# A helical minibinder against thioredoxin

The starting design is a 90-residue minibinder that rests two helices against bacterial thioredoxin.

Starting design: DEEELRMLKKKRRALKRAIPMAAKQYPIIKALLKEAIEETGGATEDDREFIQKLKDQLPEIVEIYYENKADLKMVKKEVKRAERRVAAAQ

Target: MASAKEISDNEFNDEVLNSDKVVLVDFWAPWCGPCQAMGSILDKVAEYLKEIKFVKVNVDENPEASNTFGVMSIPTLLIFKEGKVADQMIGLQSEDALKKKLSQIK

Co-folded model of the target and the binder:
């Protein structure tokens, strides 16, 4: 099953900031329609790019990471490399745009 | 119904949290832009595209700030309407 791992604020440091992989973080919420489409696209991309770690954070239940990193709207994707923000993608992203961006960062 | 009201209240809360985030996000993007310019100098087309994306994100942050304020105003009205519908059903 190639779904992005759902993580909590308590897990964020270990799963994202301390990861030795590039991590894509999907900030989402249940009331956000486009977030569901983003999640489906990320599941497809995750099958293709196994070396990237994909996680998701429900901002309704876990507001601390979104507050810390200034997430202003959802969906928003943050890409972390070596514990630092390397890129931000705001709004719904196409599968092709994600593949291009993530292959450039590796 | 009561489910609709619950979801609207969650969206209202999220918008209230999101509006002040412009002050945090703007410095993050400025720092990424500065780093991209200093490290690459726009040497390749991919480097120049990334630099331009970051430059474009700065006014986008301002636009999202105002969009969130407008959305909050709308959601507040929707919450009031949903509250009246729930009350009328009781």

The binder's first helix runs from the target's Trp31 and Asp60 past Asn67 and the loop carrying Met72. Its second helix meets that loop too, along with the target strand holding Asp87, Gln88 and Ile90. None of these binders has been made or tested; all structures and outcomes are computed.

## Hydrogen bonds to the target's Gln88 and Asn67

Problem: Round 1 puts methionine in place of the binder's Gln25, which touches target Met72 and hydrogen-bonds to Gln88. Where does the variant land relative to the starting design?

Solution: Below it, as predicted, and with no reliable placement on the target. Losing the amide's hydrogen bond may contribute.

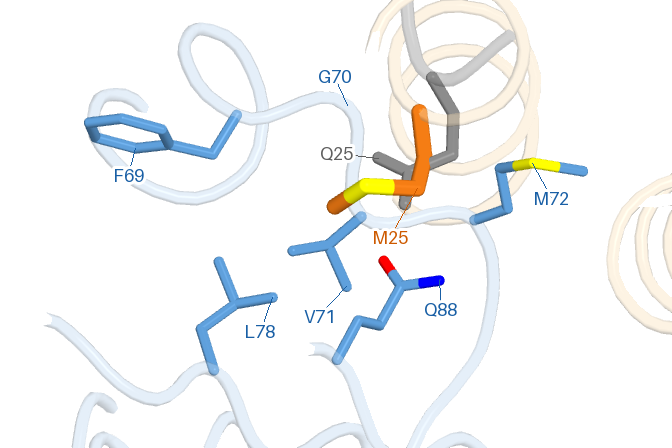
Methionine (new, orange) in place of Gln25 (old, gray), overlaid on the earlier pose near target Met72 and Gln88 (blue). These views use one predicted model apiece and draw its polar contacts as dashes; some don't hold up in repeat predictions, and the text doesn't count them.

Problem: Round 2 tries arginine in place of Lys24, which hydrogen-bonds to the backbone of target Asn67. Should this leave predicted binding intact, or change it?

Solution: Change it, for the worse. The modelled arrangement is too uncertain to show why, but positive charge alone appears insufficient here.

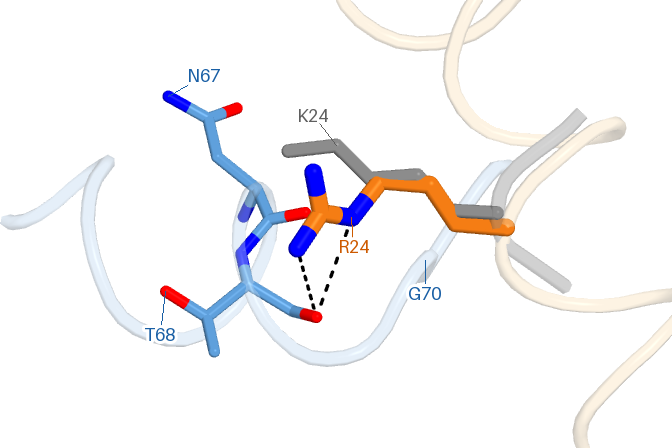
Arginine in place of Lys24, near target Asn67, Thr68 and Gly70.

Problem: Round 3 puts arginine in place of Gln57, which hydrogen-bonds to the backbone of target Gln88. What would you expect this to do to binding strength?

Solution: Probably weaken it, by the prediction, so the starting design remains the current lead. A long, charged side chain may suit this spot poorly, though no dependable pose supports that.

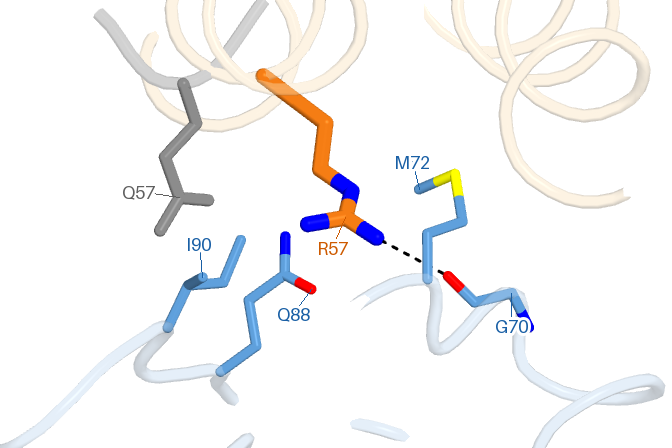
Arginine in place of Gln57, near target Met72, Gln88 and Ile90.

## Along the binder's first helix

Problem: Round 4 tries alanine in place of Lys10, which lies against target Asp60. Can this swap be regarded as beneficial?

Solution: Yes, it is predicted to help, and the variant becomes the current lead. Ala10 only grazes target Trp31 and Asp60. Binder Gln25 gains a hydrogen bond to the backbone of target Gly70, while binder Gln57 loses its bond to target Gln88. A small, helix-favoring residue may let the binder settle differently.

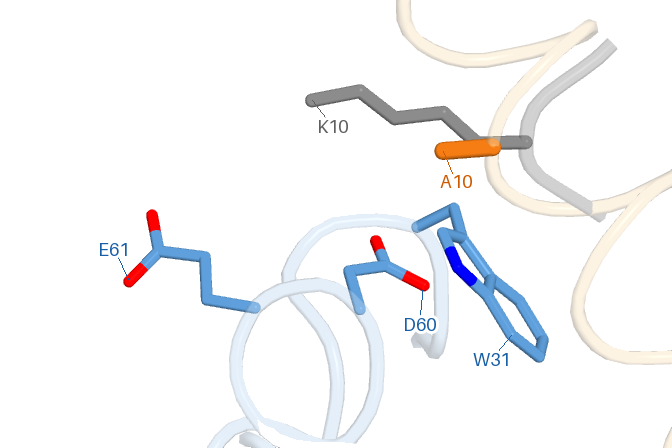
Alanine in place of Lys10, near target Trp31 and Asp60.

Problem: Round 5 puts alanine in place of Lys24, which has no lasting target contact in the current lead. Gain, loss, or wash?

Solution: A large predicted loss, with the binder's placement left uncertain. The contacts do not explain it.

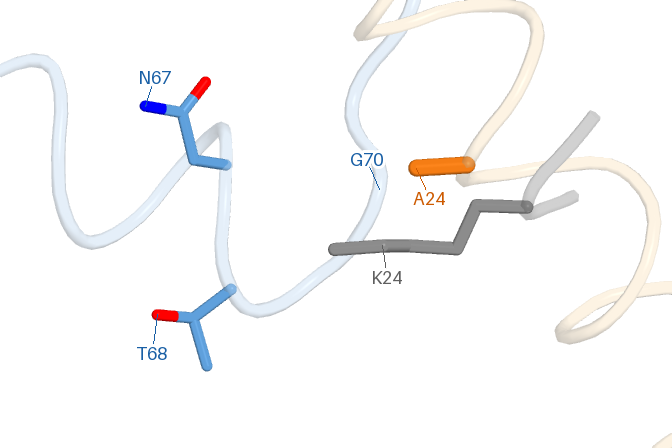
Alanine in place of Lys24, near target Asn67, Thr68 and Gly70.

Problem: Round 6 tries glutamate in place of Ala10, which brushes target Trp31 and Asp60. Where does this land relative to the current lead?

Solution: Far below it in the prediction, without a trustworthy pose. Repulsion between the new carboxylate and target Asp60 is a plausible cause.

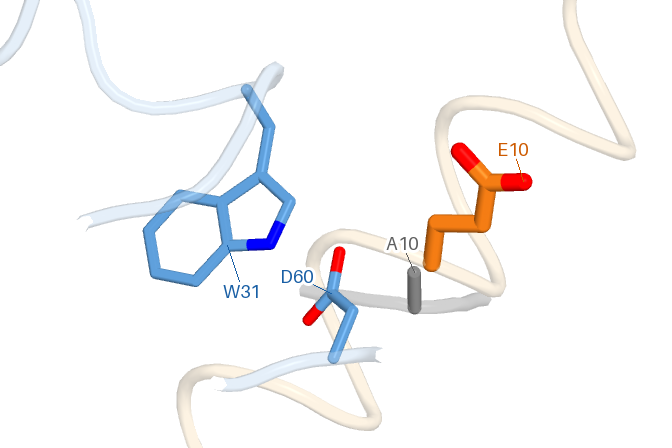
Glutamate in place of Ala10, overlaid on the earlier pose near target Trp31 and Asp60.

Problem: Round 7 puts phenylalanine in place of Ala14, which touches target Trp31. Should you expect binding to stay intact, or change?

Solution: Expect a large change for the better; this becomes the current lead. The ring keeps target Trp31 and reaches Val59, Met72, Ser73 and Ile74, probably burying a largely hydrophobic patch between loops that alanine cannot cover. Binder Arg17 trades its contact with target Pro63 for a hydrogen bond to Asn67, and binder Ile64 now meets target Ser73.

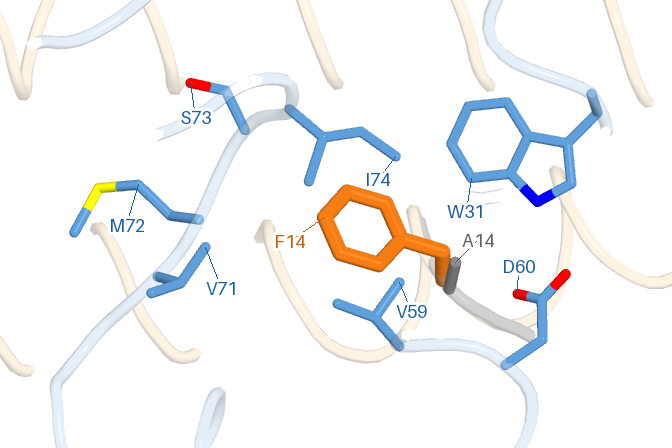
Phenylalanine in place of Ala14, near target Trp31, Val59, Met72, Ser73 and Ile74.

## The outskirts of the second helix

Problem: Round 8 tries lysine in place of Glu45, which makes no consistent contact with the target. What should this do to binding strength, if anything?

Solution: Probably nothing: the prediction is about the same, and the swap is not kept. Binder Arg17 regains target Pro63 and binder Ile64 leaves target Ser73, but Lys45 itself seems too distant for its reversed charge to matter.

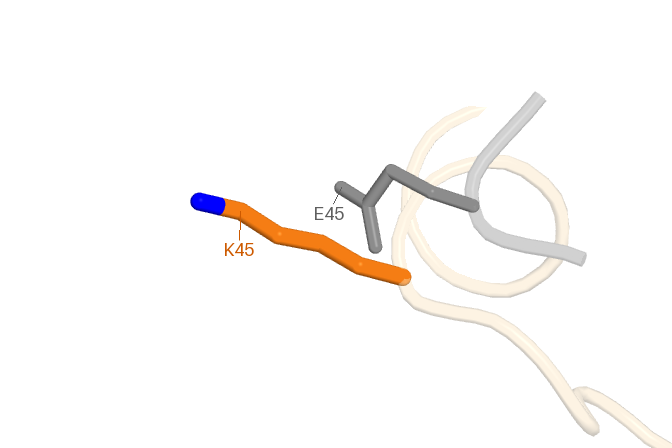
Lysine in place of Glu45, with no target residue near enough to draw.

## Facing the target's Met72 and Trp31 loops

Problem: Round 9 puts tryptophan in place of Met21, which rests on target Asn67, Gly70, Val71 and Met72. Is this beneficial for engaging the target?

Solution: No, it is predicted to be detrimental. Trp21 retains only target Gly70 and Met72, and binder Met7, Gln25 and Ile64 lose their contacts with target Trp31, Met72 and Ser73, respectively. The bulky, rigid indole probably cannot follow the loop as flexible methionine does.

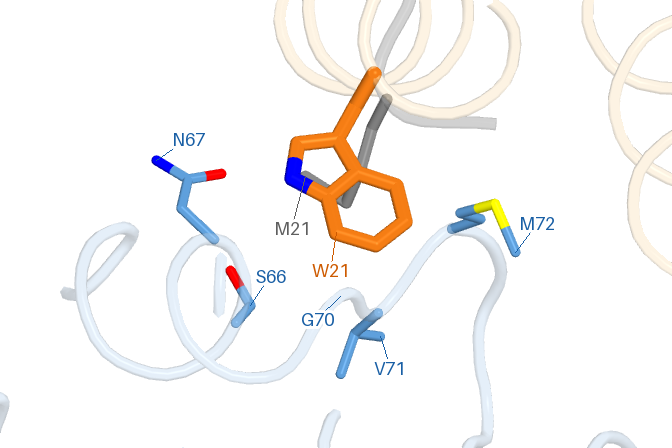
Tryptophan in place of Met21, near target Asn67, Gly70, Val71 and Met72.

Problem: Round 10 tries tyrosine in place of Gln25, which now leans on target Met72. Gain, loss, or wash?

Solution: A predicted wash, so glutamine stays. Tyr25 hydrogen-bonds to the backbone of target Asn67 and Thr68 and touches Gly70 and Met72, while binder Arg17 and Ile64 shift contacts as in round 8. The new bonds may merely repay the cost of displacing water.

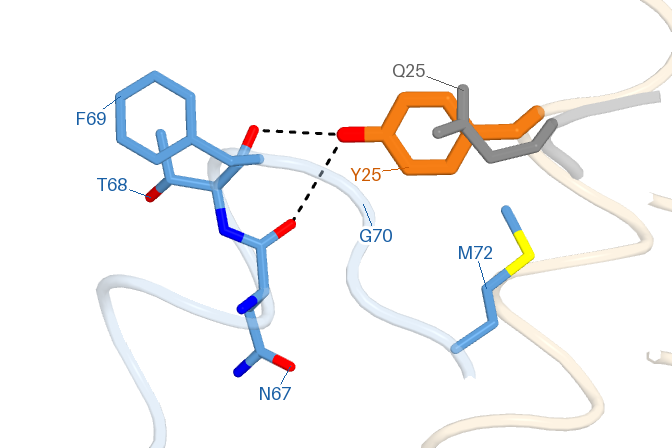
Tyrosine in place of Gln25, near target Asn67, Thr68, Gly70 and Met72.

Problem: Round 11 puts glutamine in place of Lys11, which lies along target Trp31. Where does the variant stand against the current lead?

Solution: On par in the prediction, and lysine stays. Gln11 also touches target Trp31, suggesting that this contact needs no charge.

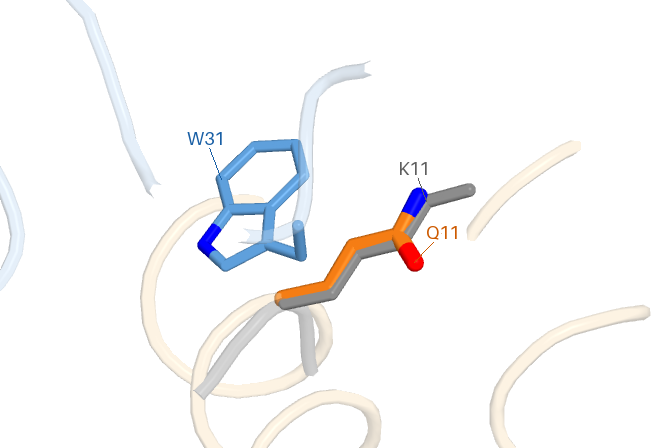
Glutamine in place of Lys11, near target Trp31.

Problem: Round 12 tries serine in place of Phe14, which contacts target Trp31, Val59, Met72, Ser73 and Ile74. Is binding expected to hold steady, or change?

Solution: It is predicted to become far worse. Ser14 reaches only target Trp31, and binder Ala18 and Ile64 part from target Met72 and Ser73, respectively. With round 7, this suggests that the patch needs nonpolar bulk.

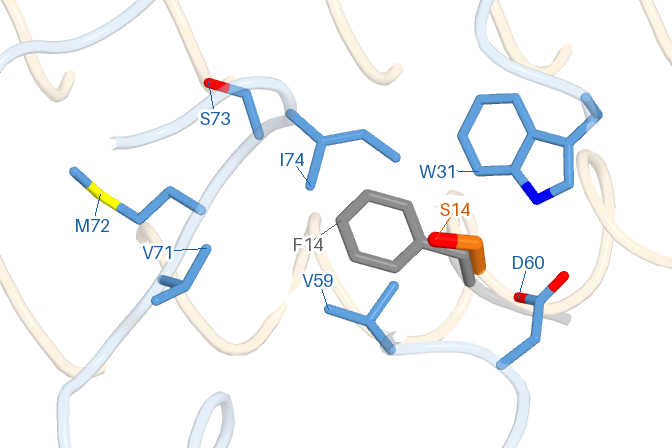
Serine in place of Phe14, near target Trp31, Val59, Met72 and Ile74.

## Around the target's Ile90 and Met72

Problem: Round 13 puts phenylalanine in place of Gln57, which now has no persistent target contact. What effect on binding strength would you expect?

Solution: Probably a strengthening, by the prediction, and the variant becomes the current lead. Phe57 settles against target Gln88 and Ile90, and burying that strand surface is the likely benefit. The gain comes even though binder Lys53 nears the like-charged target Lys101, and binder Met21 and Ile64 lose target Met72 and Ser73, respectively.

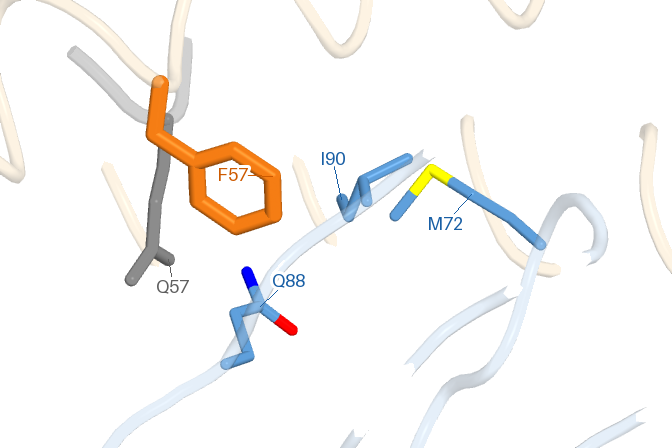
Phenylalanine in place of Gln57, near target Met72, Gln88 and Ile90.

Problem: Round 14 tries arginine in place of Glu60, which touches target Ile90. Does this count as beneficial?

Solution: No, it is predicted to be inconsequential and is not kept. Arg60 only skims target Ile90, while binder Met21 and Phe57 pick up target Met72. These shifts may offset one another.

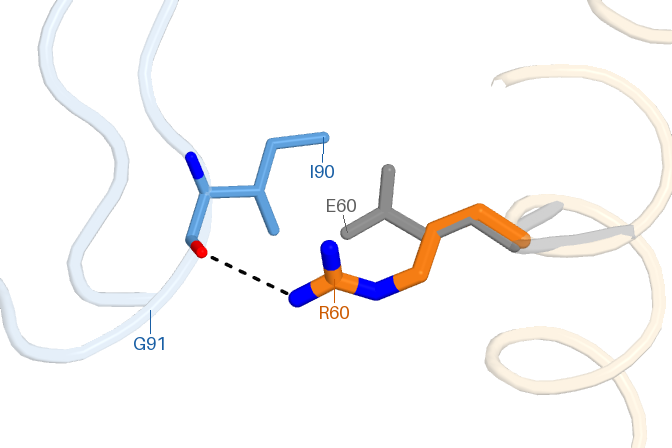
Arginine in place of Glu60, near target Ile90 and Gly91.

Problem: Round 15 puts threonine in place of Gln25, which currently touches target Gly70 and Met72 and hydrogen-bonds to the Gly70 backbone. Gain, loss, or wash?

Solution: A wash in the prediction, so glutamine remains. Thr25 keeps just target Met72. The hydrogen bond seems dispensable in this lead, a reason for caution in blaming round 1 on a lost bond alone.

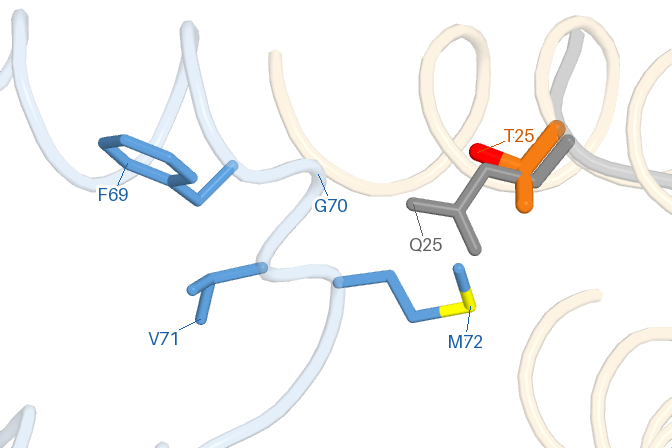
Threonine in place of Gln25, near target Gly70 and Met72.

Problem: Round 16 tries leucine in place of Glu60, which sits against target Ile90. Where does this variant land?

Solution: Level with the current lead, as computed, so glutamate stays. Leu60 also meets target Ile90. Acidic, basic and nonpolar residues all fare alike, suggesting a partly exposed rim position.

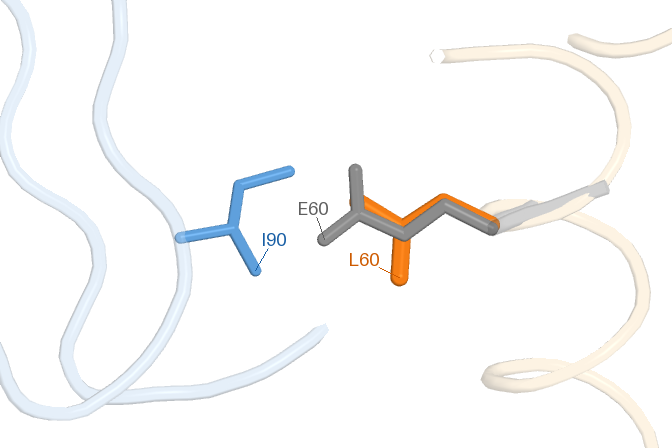
Leucine in place of Glu60, near target Ile90.

## Beside the target's Pro30

Problem: Round 17 puts glutamate in place of Met7, which lightly brushes target Pro30 and Trp31. Should this leave binding intact, or change it?

Solution: It is predicted to leave binding intact, and the current lead stands. Glu7 grazes the same residues, probably too lightly for its chemistry to count.

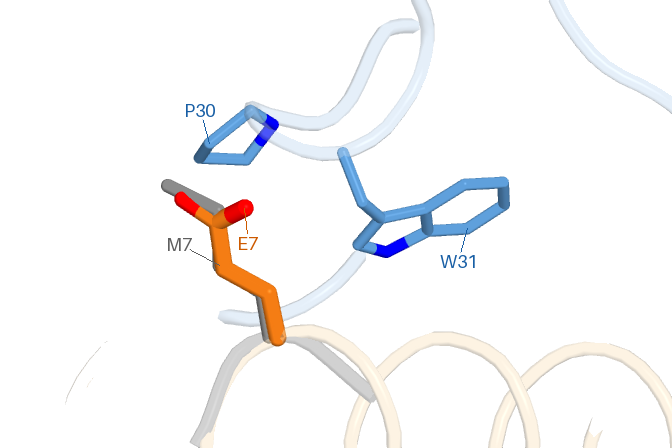
Glutamate in place of Met7, near target Pro30 and Trp31.

## The whole interface

The best design comes from round 13 and is predicted to be far better than the start, with a confidently modelled interface. It carries alanine in place of Lys10 and phenylalanine in place of both Ala14 and Gln57.

Final design: DEEELRMLKAKRRFLKRAIPMAAKQYPIIKALLKEAIEETGGATEDDREFIQKLKDFLPEIVEIYYENKADLKMVKKEVKRAERRVAAAQ

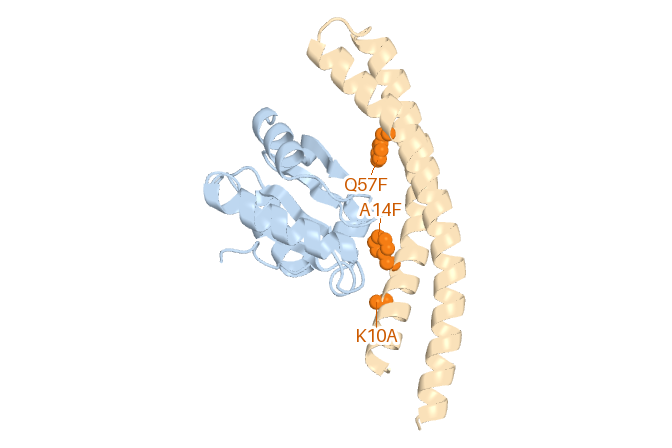
The final complex, with the target pale blue, the binder pale orange and the changed side chains as orange spheres.

Above all, the predictions favor a large nonpolar side chain such as phenylalanine at binder position 14, covering target Trp31, Val59 and Met72 through Ile74. They favor another at position 57, against target Gln88 and Ile90. Binder Ala18, Ala22, Ile61 and Ile64 surround target Met72. Binder Arg17 hydrogen-bonds to target Ser66 and Asn67, binder Asn68 bonds to the target's Met72 backbone, and binder Lys53 forms a salt bridge with target Asp87. No swap probes these supporting residues.

Among the residues tried, the predictions prefer small, neutral alanine at binder position 10, flexible methionine at 21 and, for unclear reasons, lysine at 24. Position 25 accepts glutamine, tyrosine or threonine, all bearing polar groups, while positions 7, 11, 45 and 60 tolerate their swaps without benefit. The predictions argue against glutamate at 10, a small residue at 14, tryptophan at 21, alanine or arginine at 24 and, at least in the starting design, methionine at 25 or arginine at 57.